Designing a minibinder against lactoylglutathione lyase

The starting design is a 69-residue minibinder aimed at lactoylglutathione lyase from Gammaproteobacteria, possibly a single domain of that enzyme. Every structure and outcome here is computed, and none has been checked by experiment.

Target sequence: MPPTRIHHINFVVRDLEEAMTRFEQALGVAPFEVIEHRPRGAQVARTRIGESWIVLVSPYDPESVPGRHLARHGEGFFLLSIGYDDIVKQLERLEASGVQVTDHKPRDGVLDWRVADFGEIHGVNLQFADDDN

Starting design: DRERREREREIFRRLRELPRILEALGKEFELIWDRQKDEVTVTYIDKNGEKKKLRVPAEDIDFLIKYFQ

The binder meets the target with a helix, a strand and a loop. On its first helix, R9 forms a salt bridge with target E17, F12 rests among target L16, E17, M20, V34 and Q43, and L15, R16 and P19 lie against target V34, Q43 and E36, respectively. Its first strand pairs with a target strand, with backbone hydrogen bonds from binder L31 to target E36 and binder W33 to target V34. In the loop that follows, binder R35 and Q36 reach target P31.

Each variant makes one replacement in the binder and is compared with the parent, the best design so far.

1. For R to Y at position 35, the model expects binding to fall sharply. In the parent, this arginine lies against target M20 and P31, forms a salt bridge with target E24 and donates a hydrogen bond to the backbone of target F32. The variant cannot be placed on the target with confidence, plausibly because a rigid, neutral ring cannot reproduce those polar links.

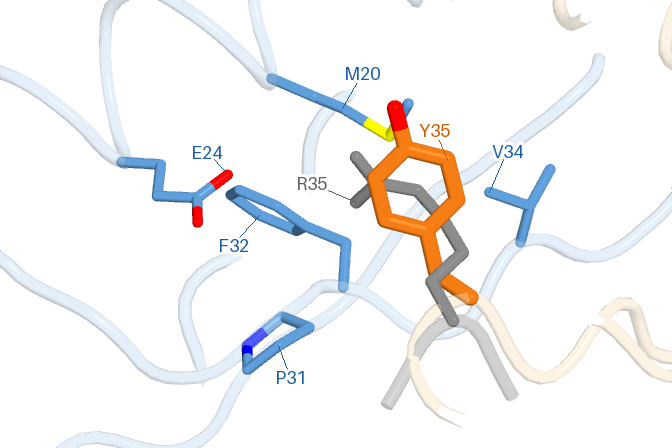
R to Y at position 35 near target M20, E24, P31 and F32, with the old side chain gray, the new one orange and target residues blue. The close-ups each come from a single predicted structure, whose polar contacts are dashed; the text follows the consensus of the predictions, so the two can differ.

2. With L to R at position 15, binding is expected to drop far below the parent's. The leucine sits against target V34, whereas the arginine variant has no reliable docked position. Pressing a charged group against this nonpolar spot is probably costly.

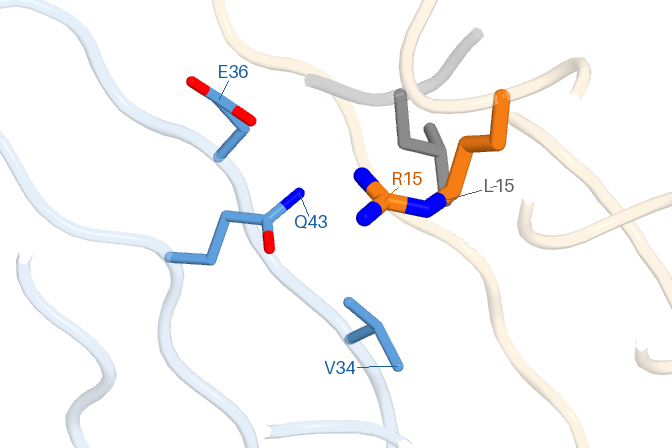
L to R at position 15, with target V34, E36 and Q43.

3. Grafting P to T at position 19 onto the parent improves its predicted grip. Proline only leans on target E36. Threonine keeps that contact and adds a hydrogen bond, likely because its hydroxyl suits the carboxylate. Elsewhere, binder R9 gains a salt bridge with target D15. This variant becomes the parent.

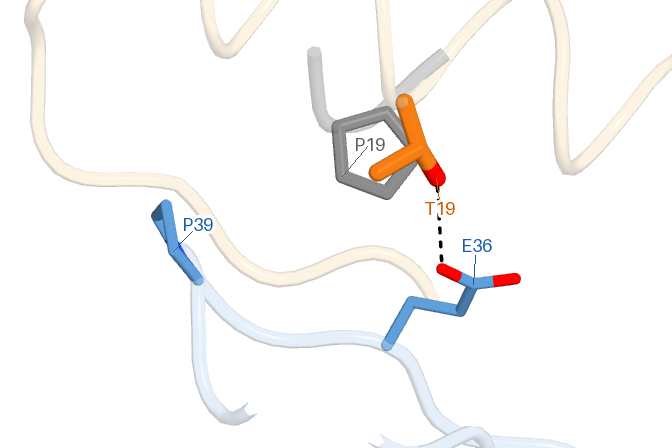
P to T at position 19, with target E36 and P39.

4. For F to Q at position 29, the model expects weaker binding. The phenylalanine, on the binder's strand, rests against target H37 and R38, while glutamine only grazes target E36 and R38. A flexible amide seems a poor substitute for a broad, flat ring.

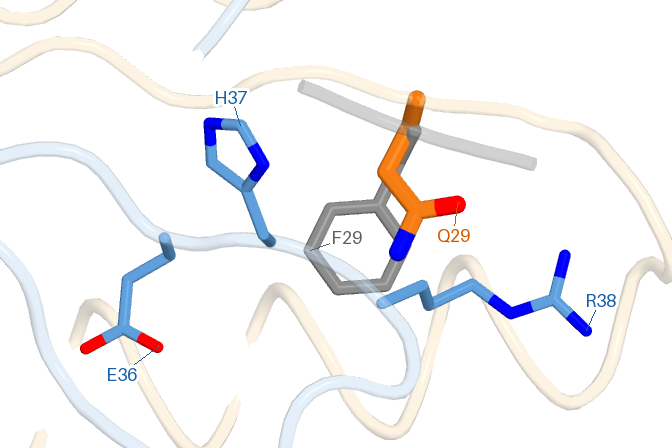
F to Q at position 29, with target E36, H37 and R38.

5. Once R to K at position 35 is made, predicted binding decreases steeply. Lysine keeps the positive charge, yet the model finds no convincing complex. Charge alone appears insufficient: arginine's longer reach and forked tip may be what let it engage target E24 and the F32 backbone together.

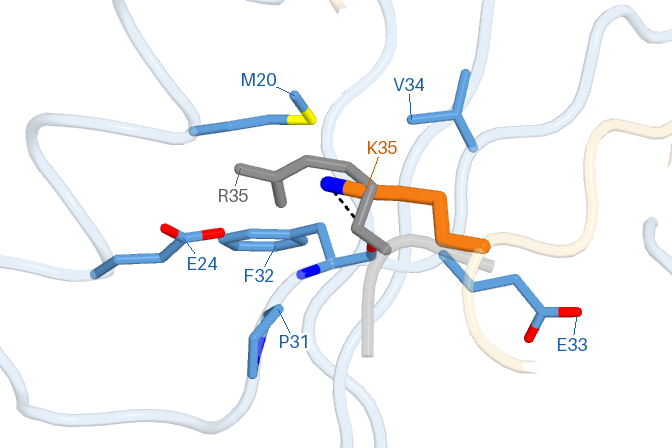
R to K at position 35, with target M20, E24, P31 and F32.

6. Putting L to M at position 15 into the parent tightens its modelled hold. In the current parent, leucine only brushes target V34. Methionine settles against it, probably because its unbranched, flexible chain reaches farther while staying nonpolar. Although binder F29 loses contact with target R38, M15 is carried forward.

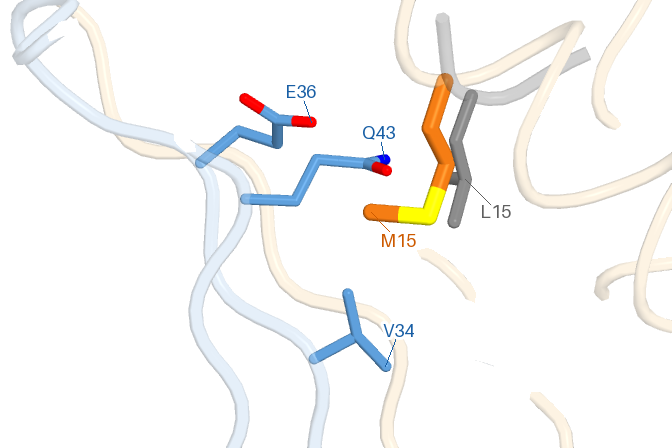
L to M at position 15, with target V34, E36 and Q43.

7. For E to Q at position 30, the model expects binding to hold. Glutamate touches target H37 and L111, and glutamine keeps only L111. Neither the charge nor the H37 contact seems essential at this strand position. The parent keeps E30.

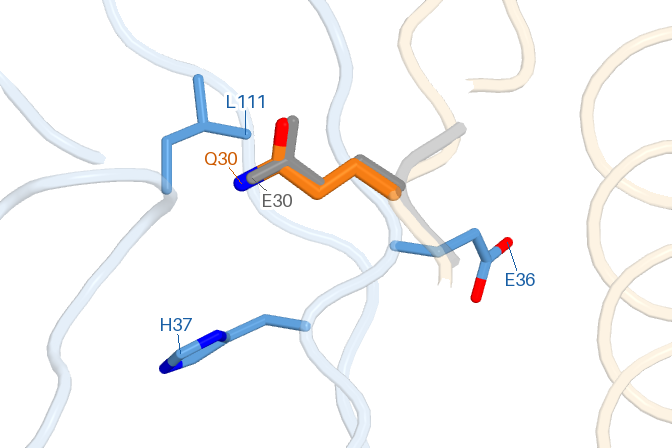
E to Q at position 30, with target H37 and L111.

8. With E in place of R at position 35, binding is expected to decrease greatly. The parent's arginine ties into target M20, E24 and F32, but the variant yields no trustworthy pose. Glutamate would bring a negative charge toward target E24 and cannot donate a hydrogen bond to the backbone. Like tyrosine and lysine, it presumably lacks arginine's combination of reach, charge and hydrogen bonding.

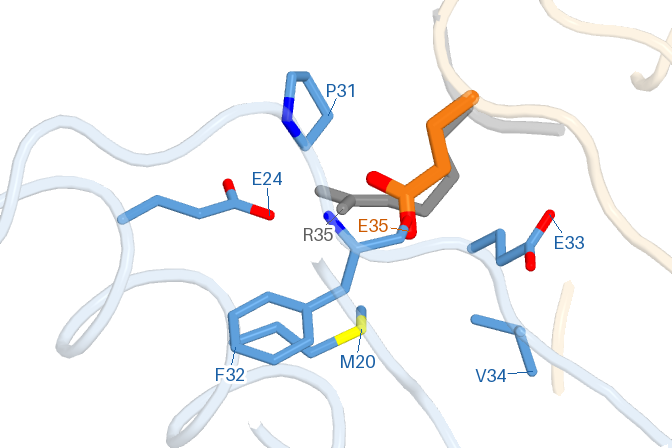
R to E at position 35, laid onto the earlier design's pose, with target M20, E24 and F32.

9. Grafting M to I at position 15 onto the parent leaves its predicted grip about the same. Isoleucine gives up methionine's contact with target V34 and only skims target E36 and Q43. Binder T19 and F29 both gain packing against target E36, which may compensate. M15 stays.

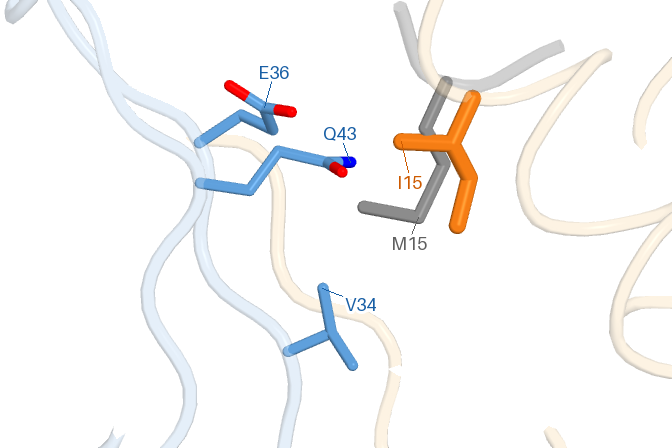
M to I at position 15, with target V34, E36 and Q43.

10. For I to V at position 32, the model expects binding to rise. The parent's isoleucine contacts target L111, and the smaller valine contacts both L111 and target I35. Binder R16 also gains a salt bridge with target E36. Valine suits strands well, and its smaller size may let the paired strands fit more snugly. This is the new parent.

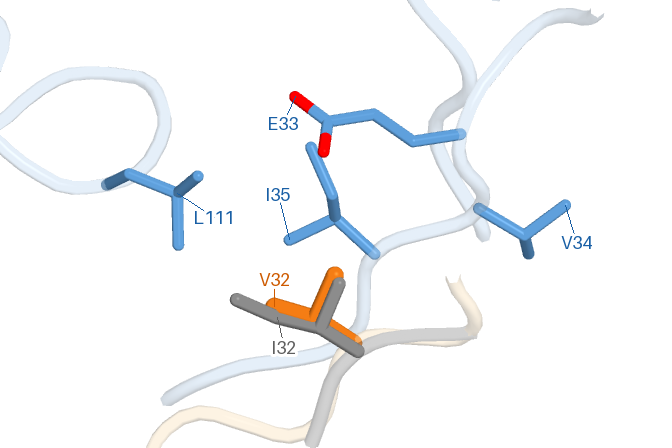
I to V at position 32, with target I35 and L111.

11. Once F to L at position 29 is made, expected binding slips below the parent's. The ring rests against target H37, but leucine finds no lasting contact. The binder also loses the hydrogen bond from R16 to target Y60, the salt bridge from E28 to target R38, and V32's contact with target L111. Taken with the glutamine variant, this suggests that ring shape matters beyond being nonpolar.

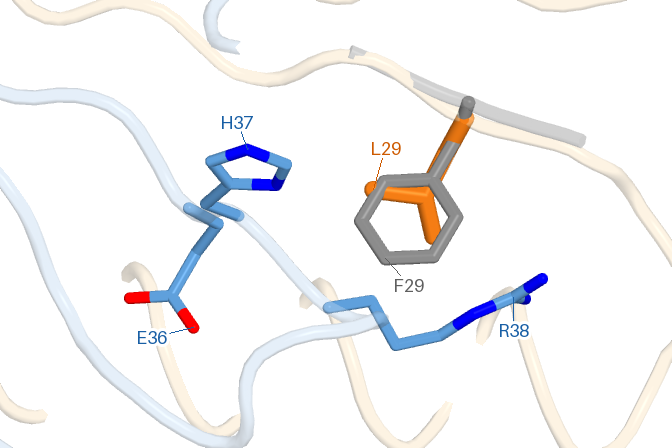
F to L at position 29, with target H37 and R38.

12. Introducing E to R at position 28 loosens the binder's predicted grip. This loop glutamate lies against target R38 and forms a salt bridge with it. Arginine makes no stable contact, as might be expected between like charges. Farther off, the salt bridges from binder R5 to target E17 and binder R9 to target D15 disappear.

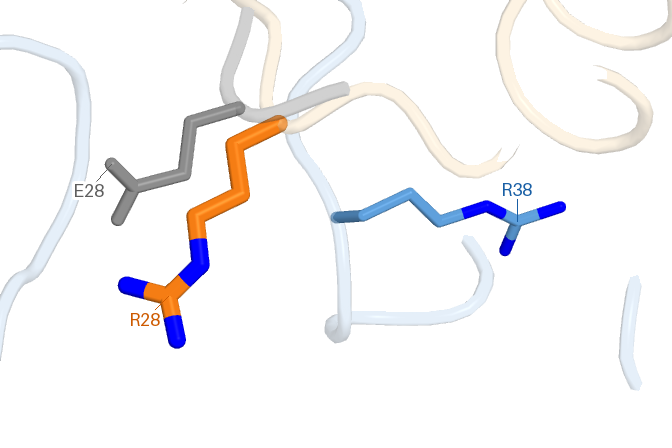
E to R at position 28, with target R38.

13. For Q to I at position 36, the model expects binding to fall. Both side chains touch target P31, so the local contact does not explain the result. Elsewhere, binder R35 gains contact with P31, while the binder's R5, R16 and F29 lose interactions with target E17, Y60 and H37, respectively.

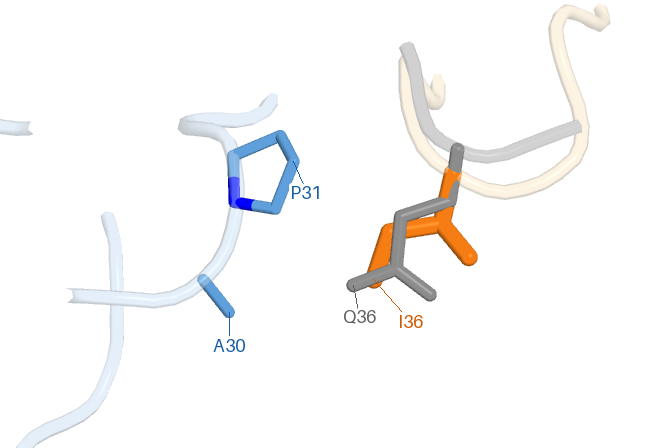
Q to I at position 36, with target A30 and P31.

14. With T to N at position 19, binding is expected to decrease. Asparagine forms a hydrogen bond with target E36, as threonine does. However, binder R16, a helical turn away, loses its salt bridge with E36 and its hydrogen bond to target Y60. The amide may disturb how these polar groups fit together.

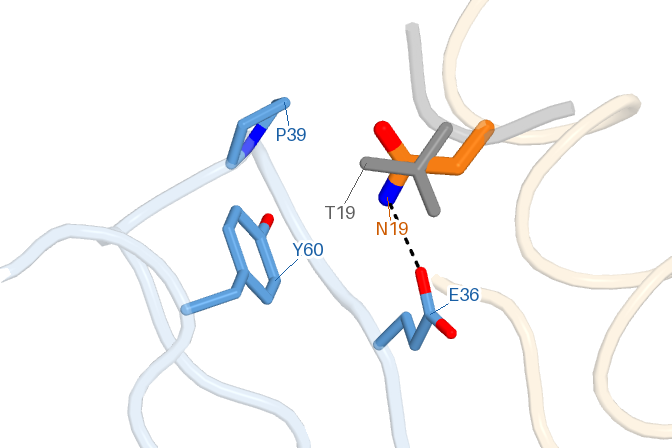
T to N at position 19, with target E36, P39 and Y60.

15. Grafting T to H at position 19 onto the parent greatly weakens its modelled hold. Histidine keeps the hydrogen bond to target E36 and adds packing against it, so the local contacts do not account for the drop. Binder R5 loses its salt bridge with target E17, and binder E28 its packing against target R38. Perhaps the bulkier ring shifts the helix.

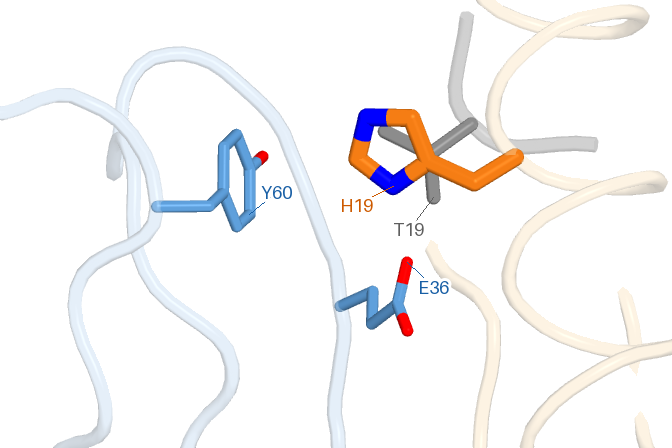
T to H at position 19, with target E36 and Y60.

16. For W to V at position 33, the model expects little change in binding. Valine loses tryptophan's packing against target V34 but preserves the backbone hydrogen bond, suggesting that strand pairing matters more here than the ring. Other contacts shuffle: binder F12 leaves target L16 and gains a backbone hydrogen bond to target Q43, while binder T19 and E23 meet target R38. W33 is retained.

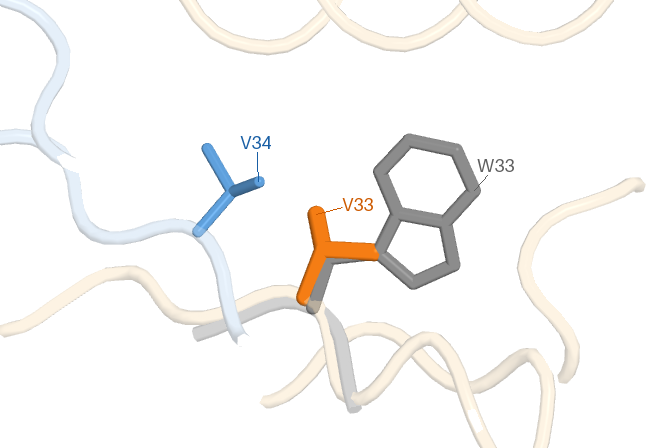
W to V at position 33, with target V34.

17. Once E to M at position 28 is made, predicted binding declines. Methionine does not stay in touch with the target, so the salt bridge to target R38 is gone, as is binder R16's hydrogen bond to target Y60. Since neutral and positive replacements both fare worse, this parent seems to benefit from the negative charge.

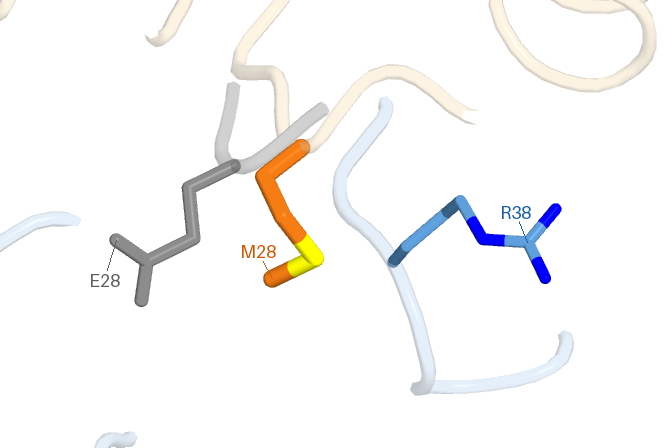
E to M at position 28, with target R38.

18. Putting R to N at position 5 into the parent loosens its computed grip. The arginine, early in the helix, lies along target E17 and forms a salt bridge with it. Asparagine hardly reaches E17, and the links from binder R9 to target D15 and binder R16 to target Y60 also go. This acidic patch appears to favor a long, positive side chain.

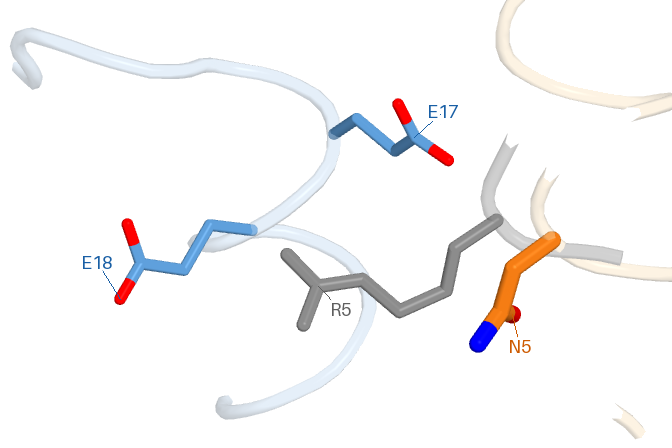
R to N at position 5, with target E17 and E18.

19. For F to L at position 12, the model expects binding to rise sharply. Leucine keeps phenylalanine's contacts with target L16, E17, V34 and Q43, gives up M20, and gains a backbone hydrogen bond to Q43. Binder M15 now reaches target E36, and binder T19 and E23 reach target R38, while E28's packing there and R16's hydrogen bond to target Y60 are lost. A smaller side chain may seat the helix better, though similar Q43 and R38 contacts arose in variant 16 without benefit, so they cannot be the whole explanation. L12 is kept.

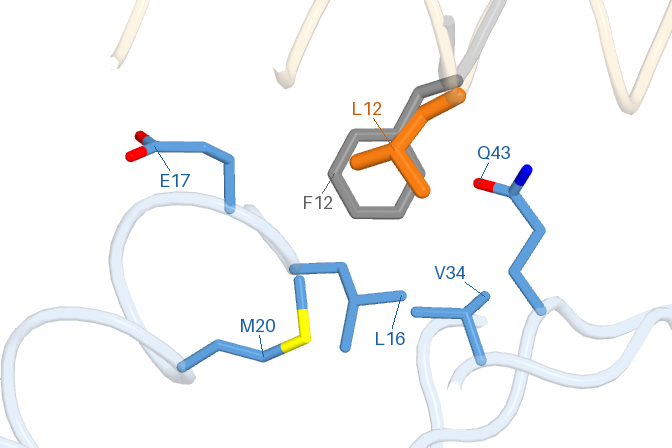
F to L at position 12, with target L16, E17, M20, V34 and Q43.

That last variant is the best design overall. It carries L12, M15, T19 and V32, has a confidently modelled interface, and is predicted to bind far better than the starting design.

Final design: DRERREREREILRRMRELTRILEALGKEFELVWDRQKDEVTVTYIDKNGEKKKLRVPAEDIDFLIKYFQ

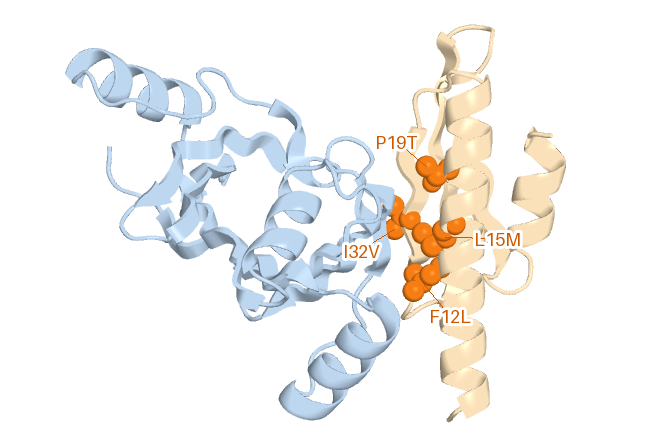
The final complex, with the target pale blue, the binder pale orange and side chains that differ from the start as orange spheres.

What does this target want from a binder? The predictions favor a strand paired with its own, through binder positions 31 and 33, beside a helix presenting medium-sized nonpolar residues: leucine at 12 against target L16 and V34, and methionine at 15 against target V34 and E36. Small side chains do best at binder positions 19, where threonine hydrogen bonds to target E36, and 32, where valine meets target I35 and L111.

Around this core, the predictions favor matched charges. Binder R35 links target E24 and the F32 backbone, and no replacement tried can stand in for it. Binder R4, R5 and R9 face the acidic patch around target E17, and binder R16 pairs with target E36. Target R38 suits an acidic partner, binder E28 in earlier parents and E23 in the final design, with the ring of binder F29 alongside.

Binder positions 30 and 33 tolerate the replacements tried. The changes to avoid, going by the predictions, are arginine at 15, asparagine or histidine at 19, isoleucine at 36, and giving up R5, E28, the ring at 29 or, above all, R35.